A binder at this site on a DUF6876 family protein from Burkholderiaceae had a mixed chemical problem to solve: a strand edge offering backbone hydrogen bonds, exposed aromatic rings, and charges of both signs close by.

Target sequence: MQDKDTILRDLPNFTGTTHWYRIYPKVLLTDGTKYLADAADAYWLMDAVASHIMGREKVDSFAVVKLDVVGSAAVLTLDDGNGNVFASQDIPFTTFPLDEILVYCEWDGQRWTILLPSEH

Starting minibinder, 81 residues: QKIKDFSDEKALLERFEGNFESRVEDFKRSIGGKDFEEFLESMREQFERLLELLAEEGIDVDAFRRVFDRAIEELEEELRQ

Predicted complex (target, then binder):
Amino acid sequence: MQDKDTILRDLPNFTGTTHWYRIYPKVLLTDGTKYLADAADAYWLMDAVASHIMGREKVDSFAVVKLDVVGSAAVLTLDDGNGNVFASQDIPFTTFPLDEILVYCEWDGQRWTILLPSEH
Amino acid sequence: QKIKDFSDEKALLERFEGNFESRVEDFKRSIGGKDFEEFLESMREQFERLLELLAEEGIDVDAFRRVFDRAIEELEEELRQ
Repeated sequence: MQDKDTILRDLPNFTGTTHWYRIYPKVLLTDGTKYLADAADAYWLMDAVASHIMGREKVDSFAVVKLDVVGSAAVLTLDDGNGNVFASQDIPFTTFPLDEILVYCEWDGQRWTILLPSEH
Repeated sequence: QKIKDFSDEKALLERFEGNFESRVEDFKRSIGGKDFEEFLESMREQFERLLELLAEEGIDVDAFRRVFDRAIEELEEELRQ
């Protein structure tokens, strides 16, 4: 696991993606979210996001994901980009190195992609 | 299109096992003797949700369930001592 300062320095460098990483049949990561998962030891976060987004394409093609860390606990929320929260998950224990992270999910007609806002 | 595929059964099993180990390490590092039952319930809820969704995609989830059940049993035995 990389430290907080390293991750915060590196994340803004992801302004687009050249590769996609399929973690479920219909869910991809970008270079930026692959980096986040590797650097923060946070594939569990990508799995949690996927668990709320798979099947959501029947309702909407976009989601905003927020992880807020308070002490050793965190709250994951997903909203539709218009302030309507459709999923929430309490995470009782985490060593996630950042106090918060924001990612987007986009459906392209075939697959969801989990991406950084800076890659959007 | 440069898609690297980590969604076959072997890759999924490896990631589930790795995520389980990561969450166990987080629990062991927590200060204040956090509730083991709350930790297990959180893990089980997410795992079962993922299995349901994978089954809808036609993936045979029995192997995943066996790996998870064994890992939980091993953790429970370890902490009982």

In the starting model, a short binder strand paired with target W20 and R22. The first helix crossed target Y24, Y43, W44 and D47 on its way to F93, while the second ran from target P92 past S51 to K26. All structures and binding effects here were computed estimates and would need experimental confirmation.

The first variant, I to E at position 3, was predicted to be indistinguishable in binding from the starting design. On the binder's strand, I3 had only grazed target W20, R22, L28 and R111, whereas glutamate formed salt bridges with both arginines. Exposed ion pairs often gain little over hydration, and binder N19 also lost its packing against target W44, so the effects may have cancelled. The starting design stayed.

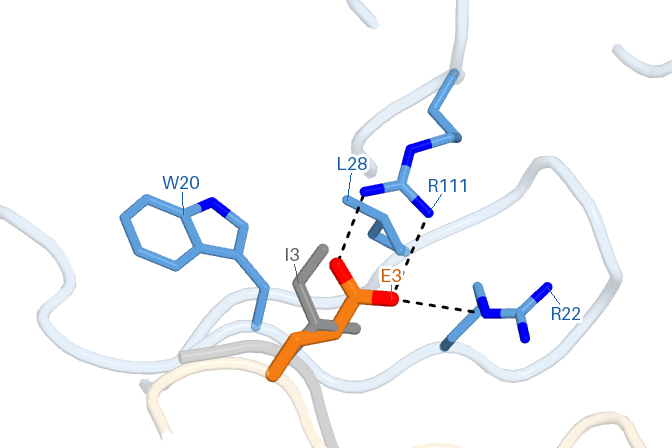
I to E at position 3, with the old side chain gray, the new one orange, and target W20, R22, L28 and R111 blue. These views use one predicted model apiece and draw its polar contacts as dashes; the description keeps to bonds found in a majority of the models.

Applied to the starting design, D to E at position 5 with F to M at position 39 disfavored predicted binding. Binder D5 had made a salt bridge with target R22, which the longer glutamate hardly contacted despite having the same charge. In the second helix, methionine gave up the packing between binder F39 and target F93. Either loss could have been responsible, and neither mutation was kept.

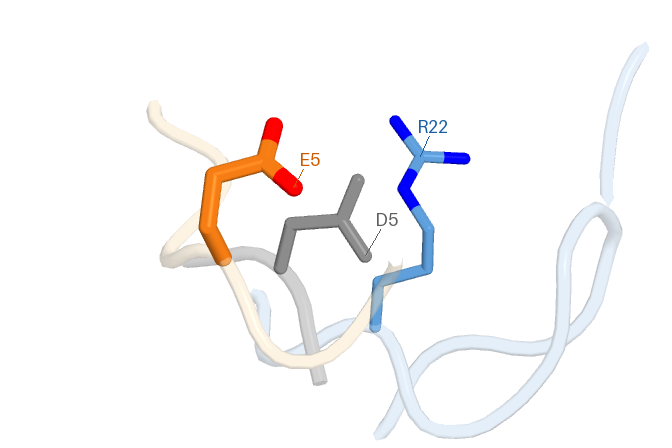
D to E at position 5, beside target R22.

The binder carrying I to M at position 3 matched the starting design in computed binding and was set aside. The flexible methionine settled against target W20, R22 and L28, where isoleucine had made only glancing contact. Why the extra packing brought no benefit was unclear.

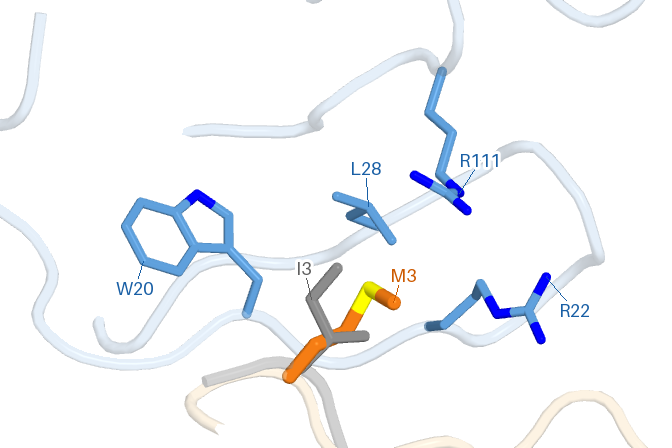
I to M at position 3, with target W20, R22, L28 and R111.

Next came Q to M at position 1 with R to E at position 15. Predicted binding was greatly diminished, and no reliable bound arrangement emerged. Binder Q1 had merely brushed target W20, but R15, in the first helix, had hydrogen-bonded to the backbone of target I23, rested against I23 and Y43, and paired with D47. An acid facing D47 was a plausible cause, although it was not tested alone.

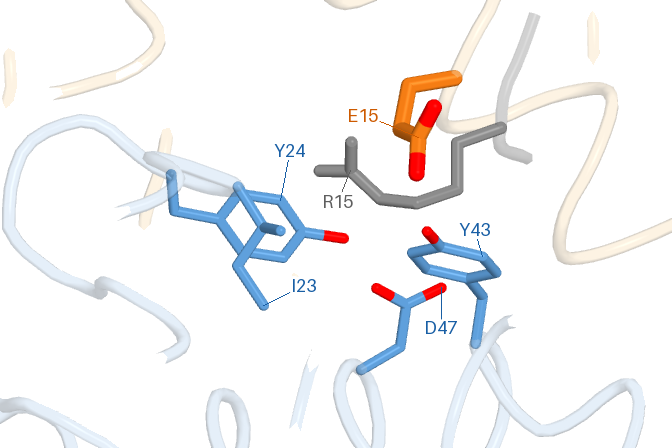
R to E at position 15, with target I23, Y24, Y43 and D47.

F to D at position 6 with L to I at position 53 was predicted to bind more loosely than the starting design. Aspartate kept the binder loop's backbone hydrogen bond to target R22 but could not replace the ring that had lain against Y21. Isoleucine, in the second helix, still met target S51 and M54. Elsewhere, binder R15 lost its salt bridge to target D47, and the pair was dropped.

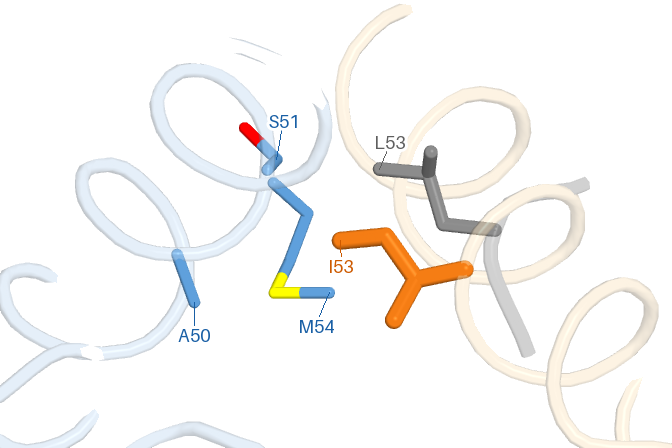
L to I at position 53, with target A50, S51 and M54.

Applied to the starting design, F to W at position 27 strongly favored modelled binding and gave a new best design so far. This first-helix residue lay against target F93 before and after, but with tryptophan present, binder I31 and E38 also closed in on that ring. The larger indole may have organized a better pocket around it. The gain came even though binder K34 left target F93 and binder R15 lost its salt bridge to target D47.

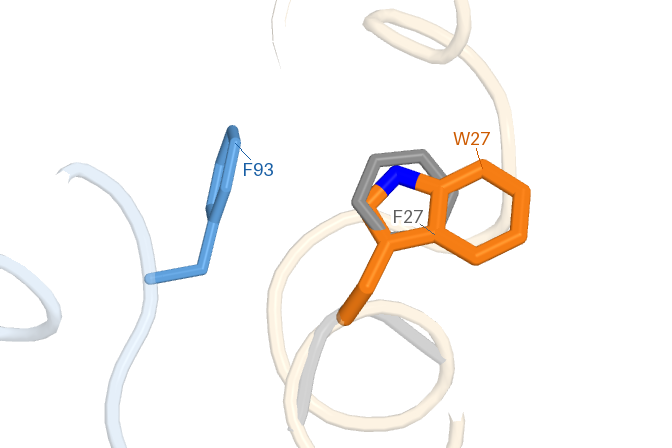
F to W at position 27, beside target F93.

The variant carrying K to P at position 4 fell far short of the best design so far in predicted binding. Binder K4 had hydrogen-bonded through its backbone to target W20 and R22. Proline kept the R22 bond but lost the W20 bond and the packing against H19, and binder K2 let go of W20 too. Proline has no amide hydrogen to donate, which probably unzipped this end of the strand pairing.

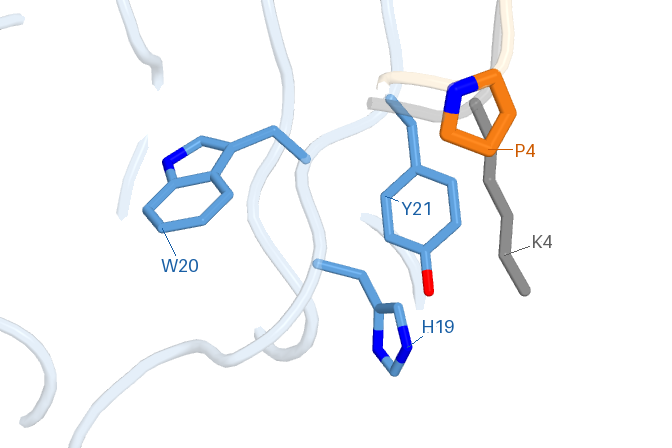
K to P at position 4, with target H19, W20 and Y21.

I to E at position 3 was then examined with E to F at position 57. Computed binding was enhanced, and both were carried forward. Binder E3 again bridged target R22 and R111. Near the end of the second helix, phenylalanine retained glutamate's contacts with target P25, K26 and M54 and added Y24, a largely nonpolar patch suited to a ring. E3 alone had been neutral, which hinted at F57, but that test preceded W27 and could not settle the credit.

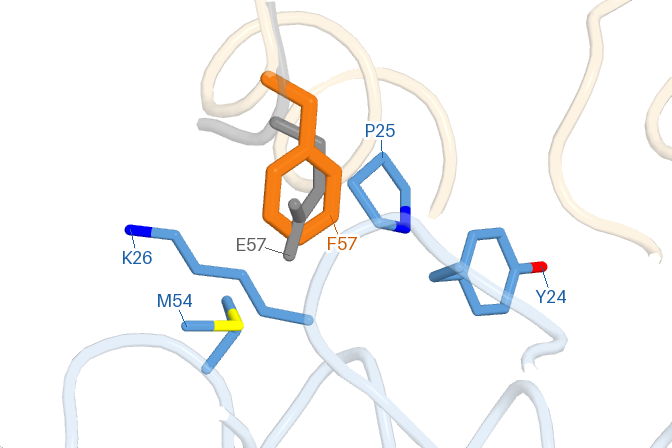
E to F at position 57, with target Y24, P25, K26 and M54.

I to M at position 31 with L to I at position 53 was expected to bind more loosely than the best design so far. Methionine preserved the first helix's contact with target F93. Isoleucine exchanged leucine's contacts with target Y24 and M54 for S51, and binder F57 also came away from Y24. Branching nearer the backbone may have fitted poorly, though the two mutations were not separated.

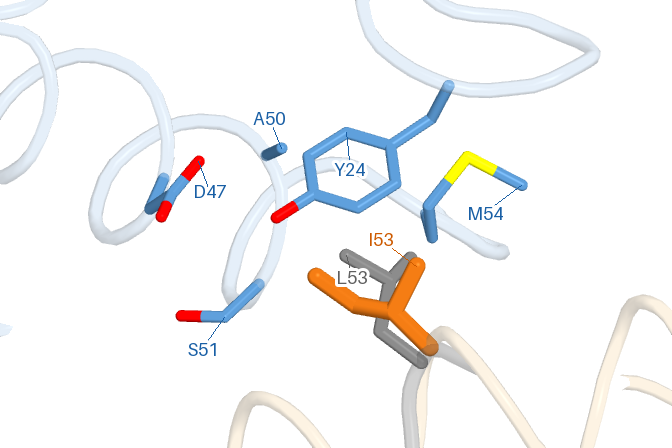
L to I at position 53, with target Y24, A50, S51 and M54.

Applied together, L to V at position 50 and I to F at position 59 favored predicted binding, and both joined the best design so far. In the second helix, the smaller valine only skimmed target Y24, against which leucine had rested. In the following loop, phenylalanine met target P25 as isoleucine had, while binder R49 gained a hydrogen bond to target Q89. Aromatic rings often stack well on proline, but the contacts did not reveal which mutation helped.

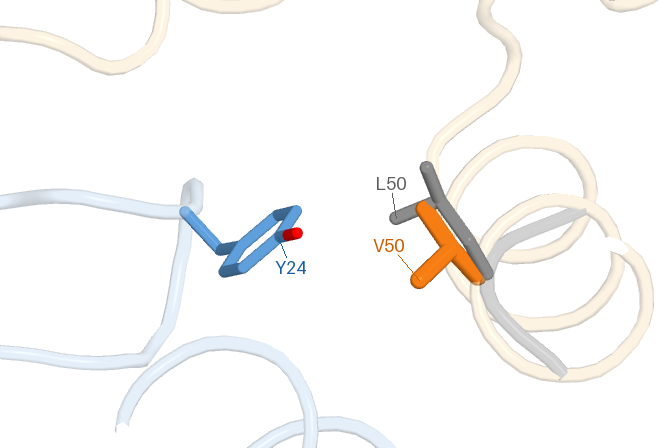
L to V at position 50, beside target Y24.

The binder carrying N to D at position 19 badly underperformed the best design so far in modelled binding. From the middle of the first helix, N19 had nestled against target Y43 and W44 and hydrogen-bonded to D47 and the W44 backbone. Aspartate held no lasting contact, the binder shifted, and its R15 lost hold of target I23. The likely reason was that a hydrogen-bond donor had become a negative charge next to target D47.

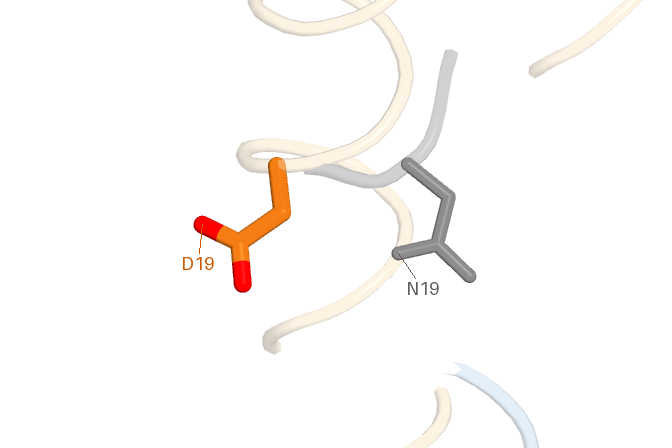
N to D at position 19, with the old binder laid onto the new pose and no target residue near enough to draw.

The next mutation was L to Y at position 12. Predicted binding was sharply diminished, and the binder could no longer be placed with confidence. Early in the first helix, L12 had sat against target Y24. The bulkier, more polar tyrosine may not have fitted there, but there was no dependable structure to confirm it.

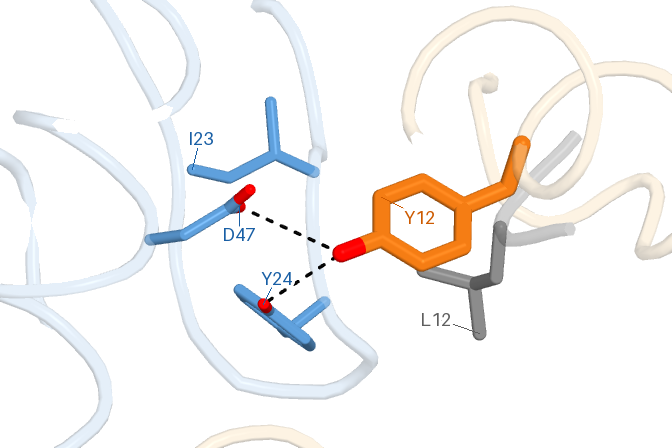
L to Y at position 12, with target I23, Y24 and D47.

W to F at position 27 with V to I at position 50 was predicted to be looser than the best design so far. Phenylalanine still touched target F93, but binder I31 and E38 withdrew from it, mirroring the earlier tryptophan result. Isoleucine meanwhile brought a nonpolar group against the charged target D47, so either mutation could have contributed.

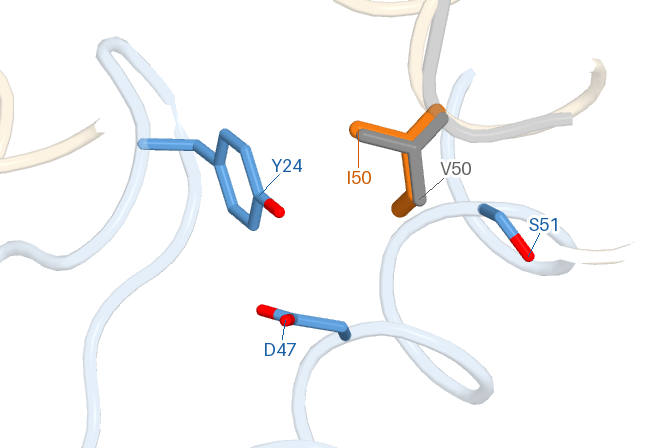
V to I at position 50, with target Y24, D47 and S51.

Applied to the best design so far, N to T at position 19 with S to K at position 30 disfavored computed binding. Threonine stayed against target W44 but made none of asparagine's hydrogen bonds, perhaps for lack of reach. Farther along the first helix, lysine kept contact with target F93 and added T95, at the cost of serine's hydrogen bond to the T94 backbone. Both positions thus surrendered polar contacts.

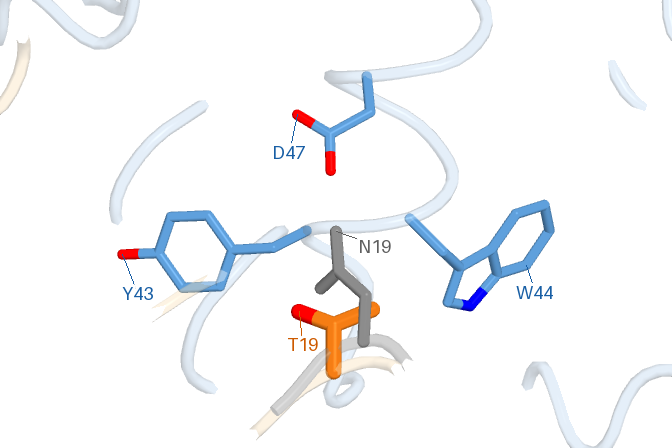
N to T at position 19, with target Y43, W44 and D47.

The variant carrying L to A at position 12 and L to V at position 53 trailed the best design so far by a wide margin in predicted binding. Alanine lost leucine's contact with target Y24, whereas valine still reached Y24 and M54 and traded A50 for S51. Alongside the tyrosine result, this suggested a narrow size preference at binder position 12, although valine may have shared the blame.

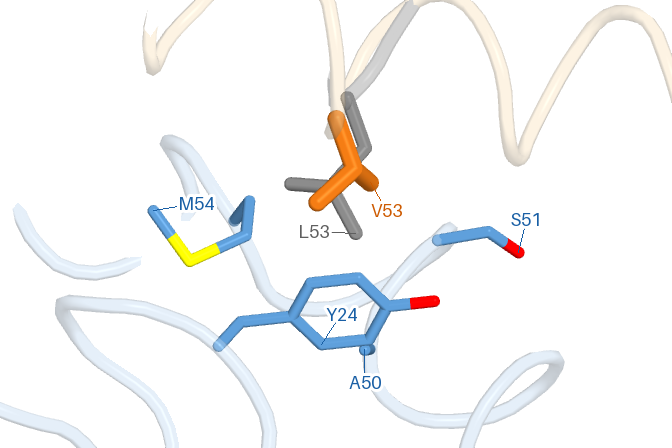
L to V at position 53, with target Y24, A50, S51 and M54.

K to M at position 2 was examined with D to Q at position 5. Modelled binding was greatly reduced. Methionine kept the backbone hydrogen bond to target W20, while its packing moved from W20 to H19. Neutral glutamine could not replace aspartate's salt bridge to target R22, and binder S7 lost packing against target R22 and P25. The pair may have loosened the whole strand region.

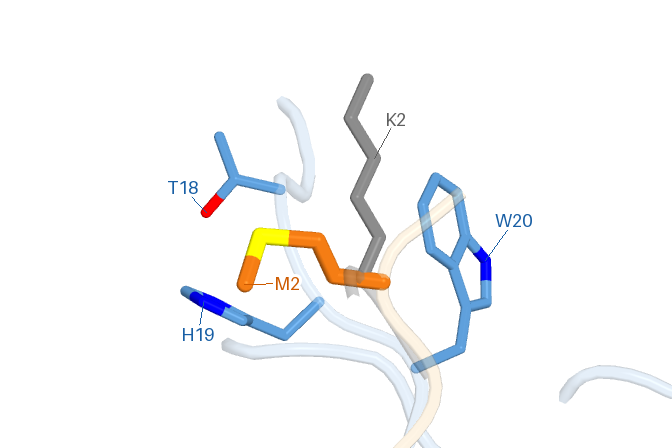
K to M at position 2, with target T18, H19 and W20.

F to Q at position 6 with R to L at position 49 was expected to bind less tightly than the best design so far. Like aspartate earlier, glutamine retained the backbone bond to target R22 but lost the packing against Y21. In the second helix, arginine had stretched across target S51, H52 and Q89 and hydrogen-bonded to Q89, while the shorter, nonpolar leucine scarcely reached them. Either loss could have mattered.

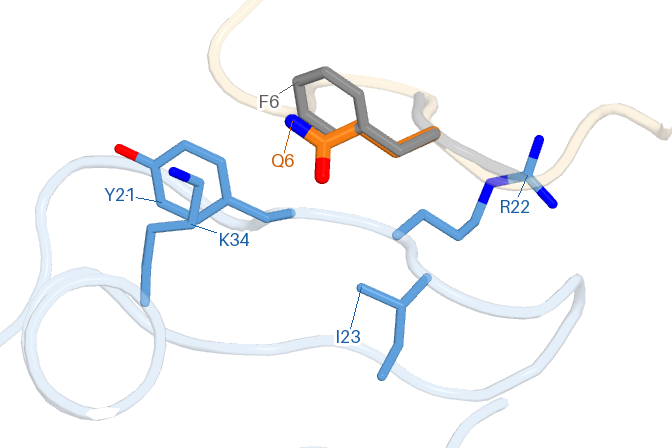
F to Q at position 6, with target Y21, R22, I23 and K34.

Applied together, D to S at position 5 and R to Q at position 15 strongly disfavored predicted binding, leaving no trustworthy model of the complex. Binder D5 had paired with target R22, and binder R15 had by then regained its salt bridge with target D47. Neutral replacements could form neither ion pair, which probably weakened the hold of both strand and helix.

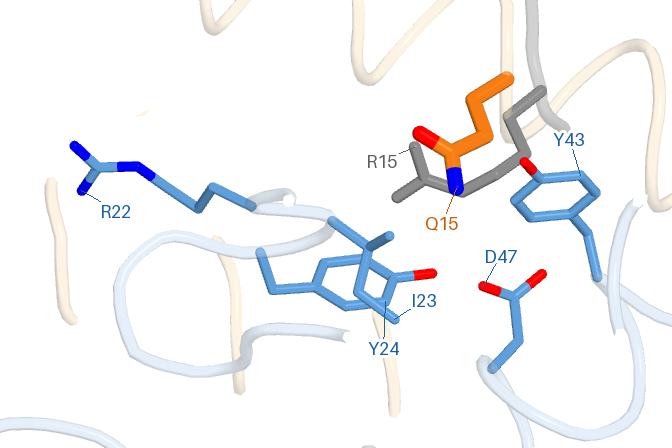
R to Q at position 15, with target R22, I23, Y24, Y43 and D47.

The best design overall carried I to E at position 3, F to W at 27, L to V at 50, E to F at 57 and I to F at 59. It was predicted to bind far better than the start, with a confidently modelled interface.

Final sequence: QKEKDFSDEKALLERFEGNFESRVEDWKRSIGGKDFEEFLESMREQFERVLELLAEFGFDVDAFRRVFDRAIEELEEELRQ

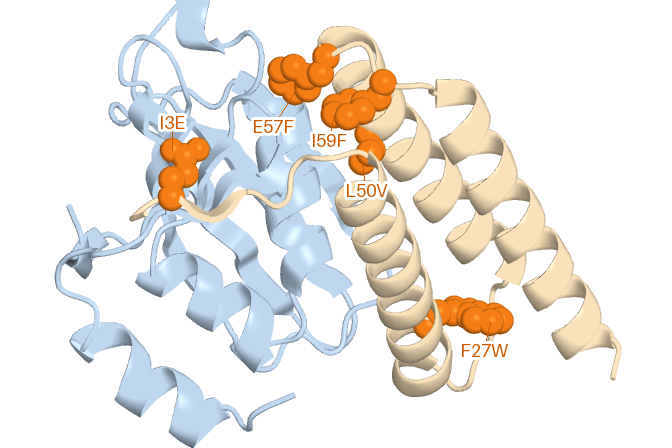
The whole final complex, with the target pale blue, the binder pale orange, and side chains that differ from the start as orange spheres.

The predictions favored a binder strand paired with target W20 and R22, with a backbone NH at binder position 4, a short acid at 5 for target R22, and a ring at 6 for target Y21. In the first helix, they favored leucine at 12 against target Y24, arginine at 15 and asparagine at 19 around target D47, and tryptophan at 27 against target F93, the clearest single gain. Support for binder R49, V50, L53, F57 and F59 came only from paired mutations, as did that for D5, F6 and R15, but it pointed to nonpolar cover over target Y24, P25 and M54. Binder position 3 was tolerant. The changes to avoid, by these predictions, were proline at 4, acids facing target D47, a much larger or smaller residue at 12 and, less certainly, beta-branching at 53.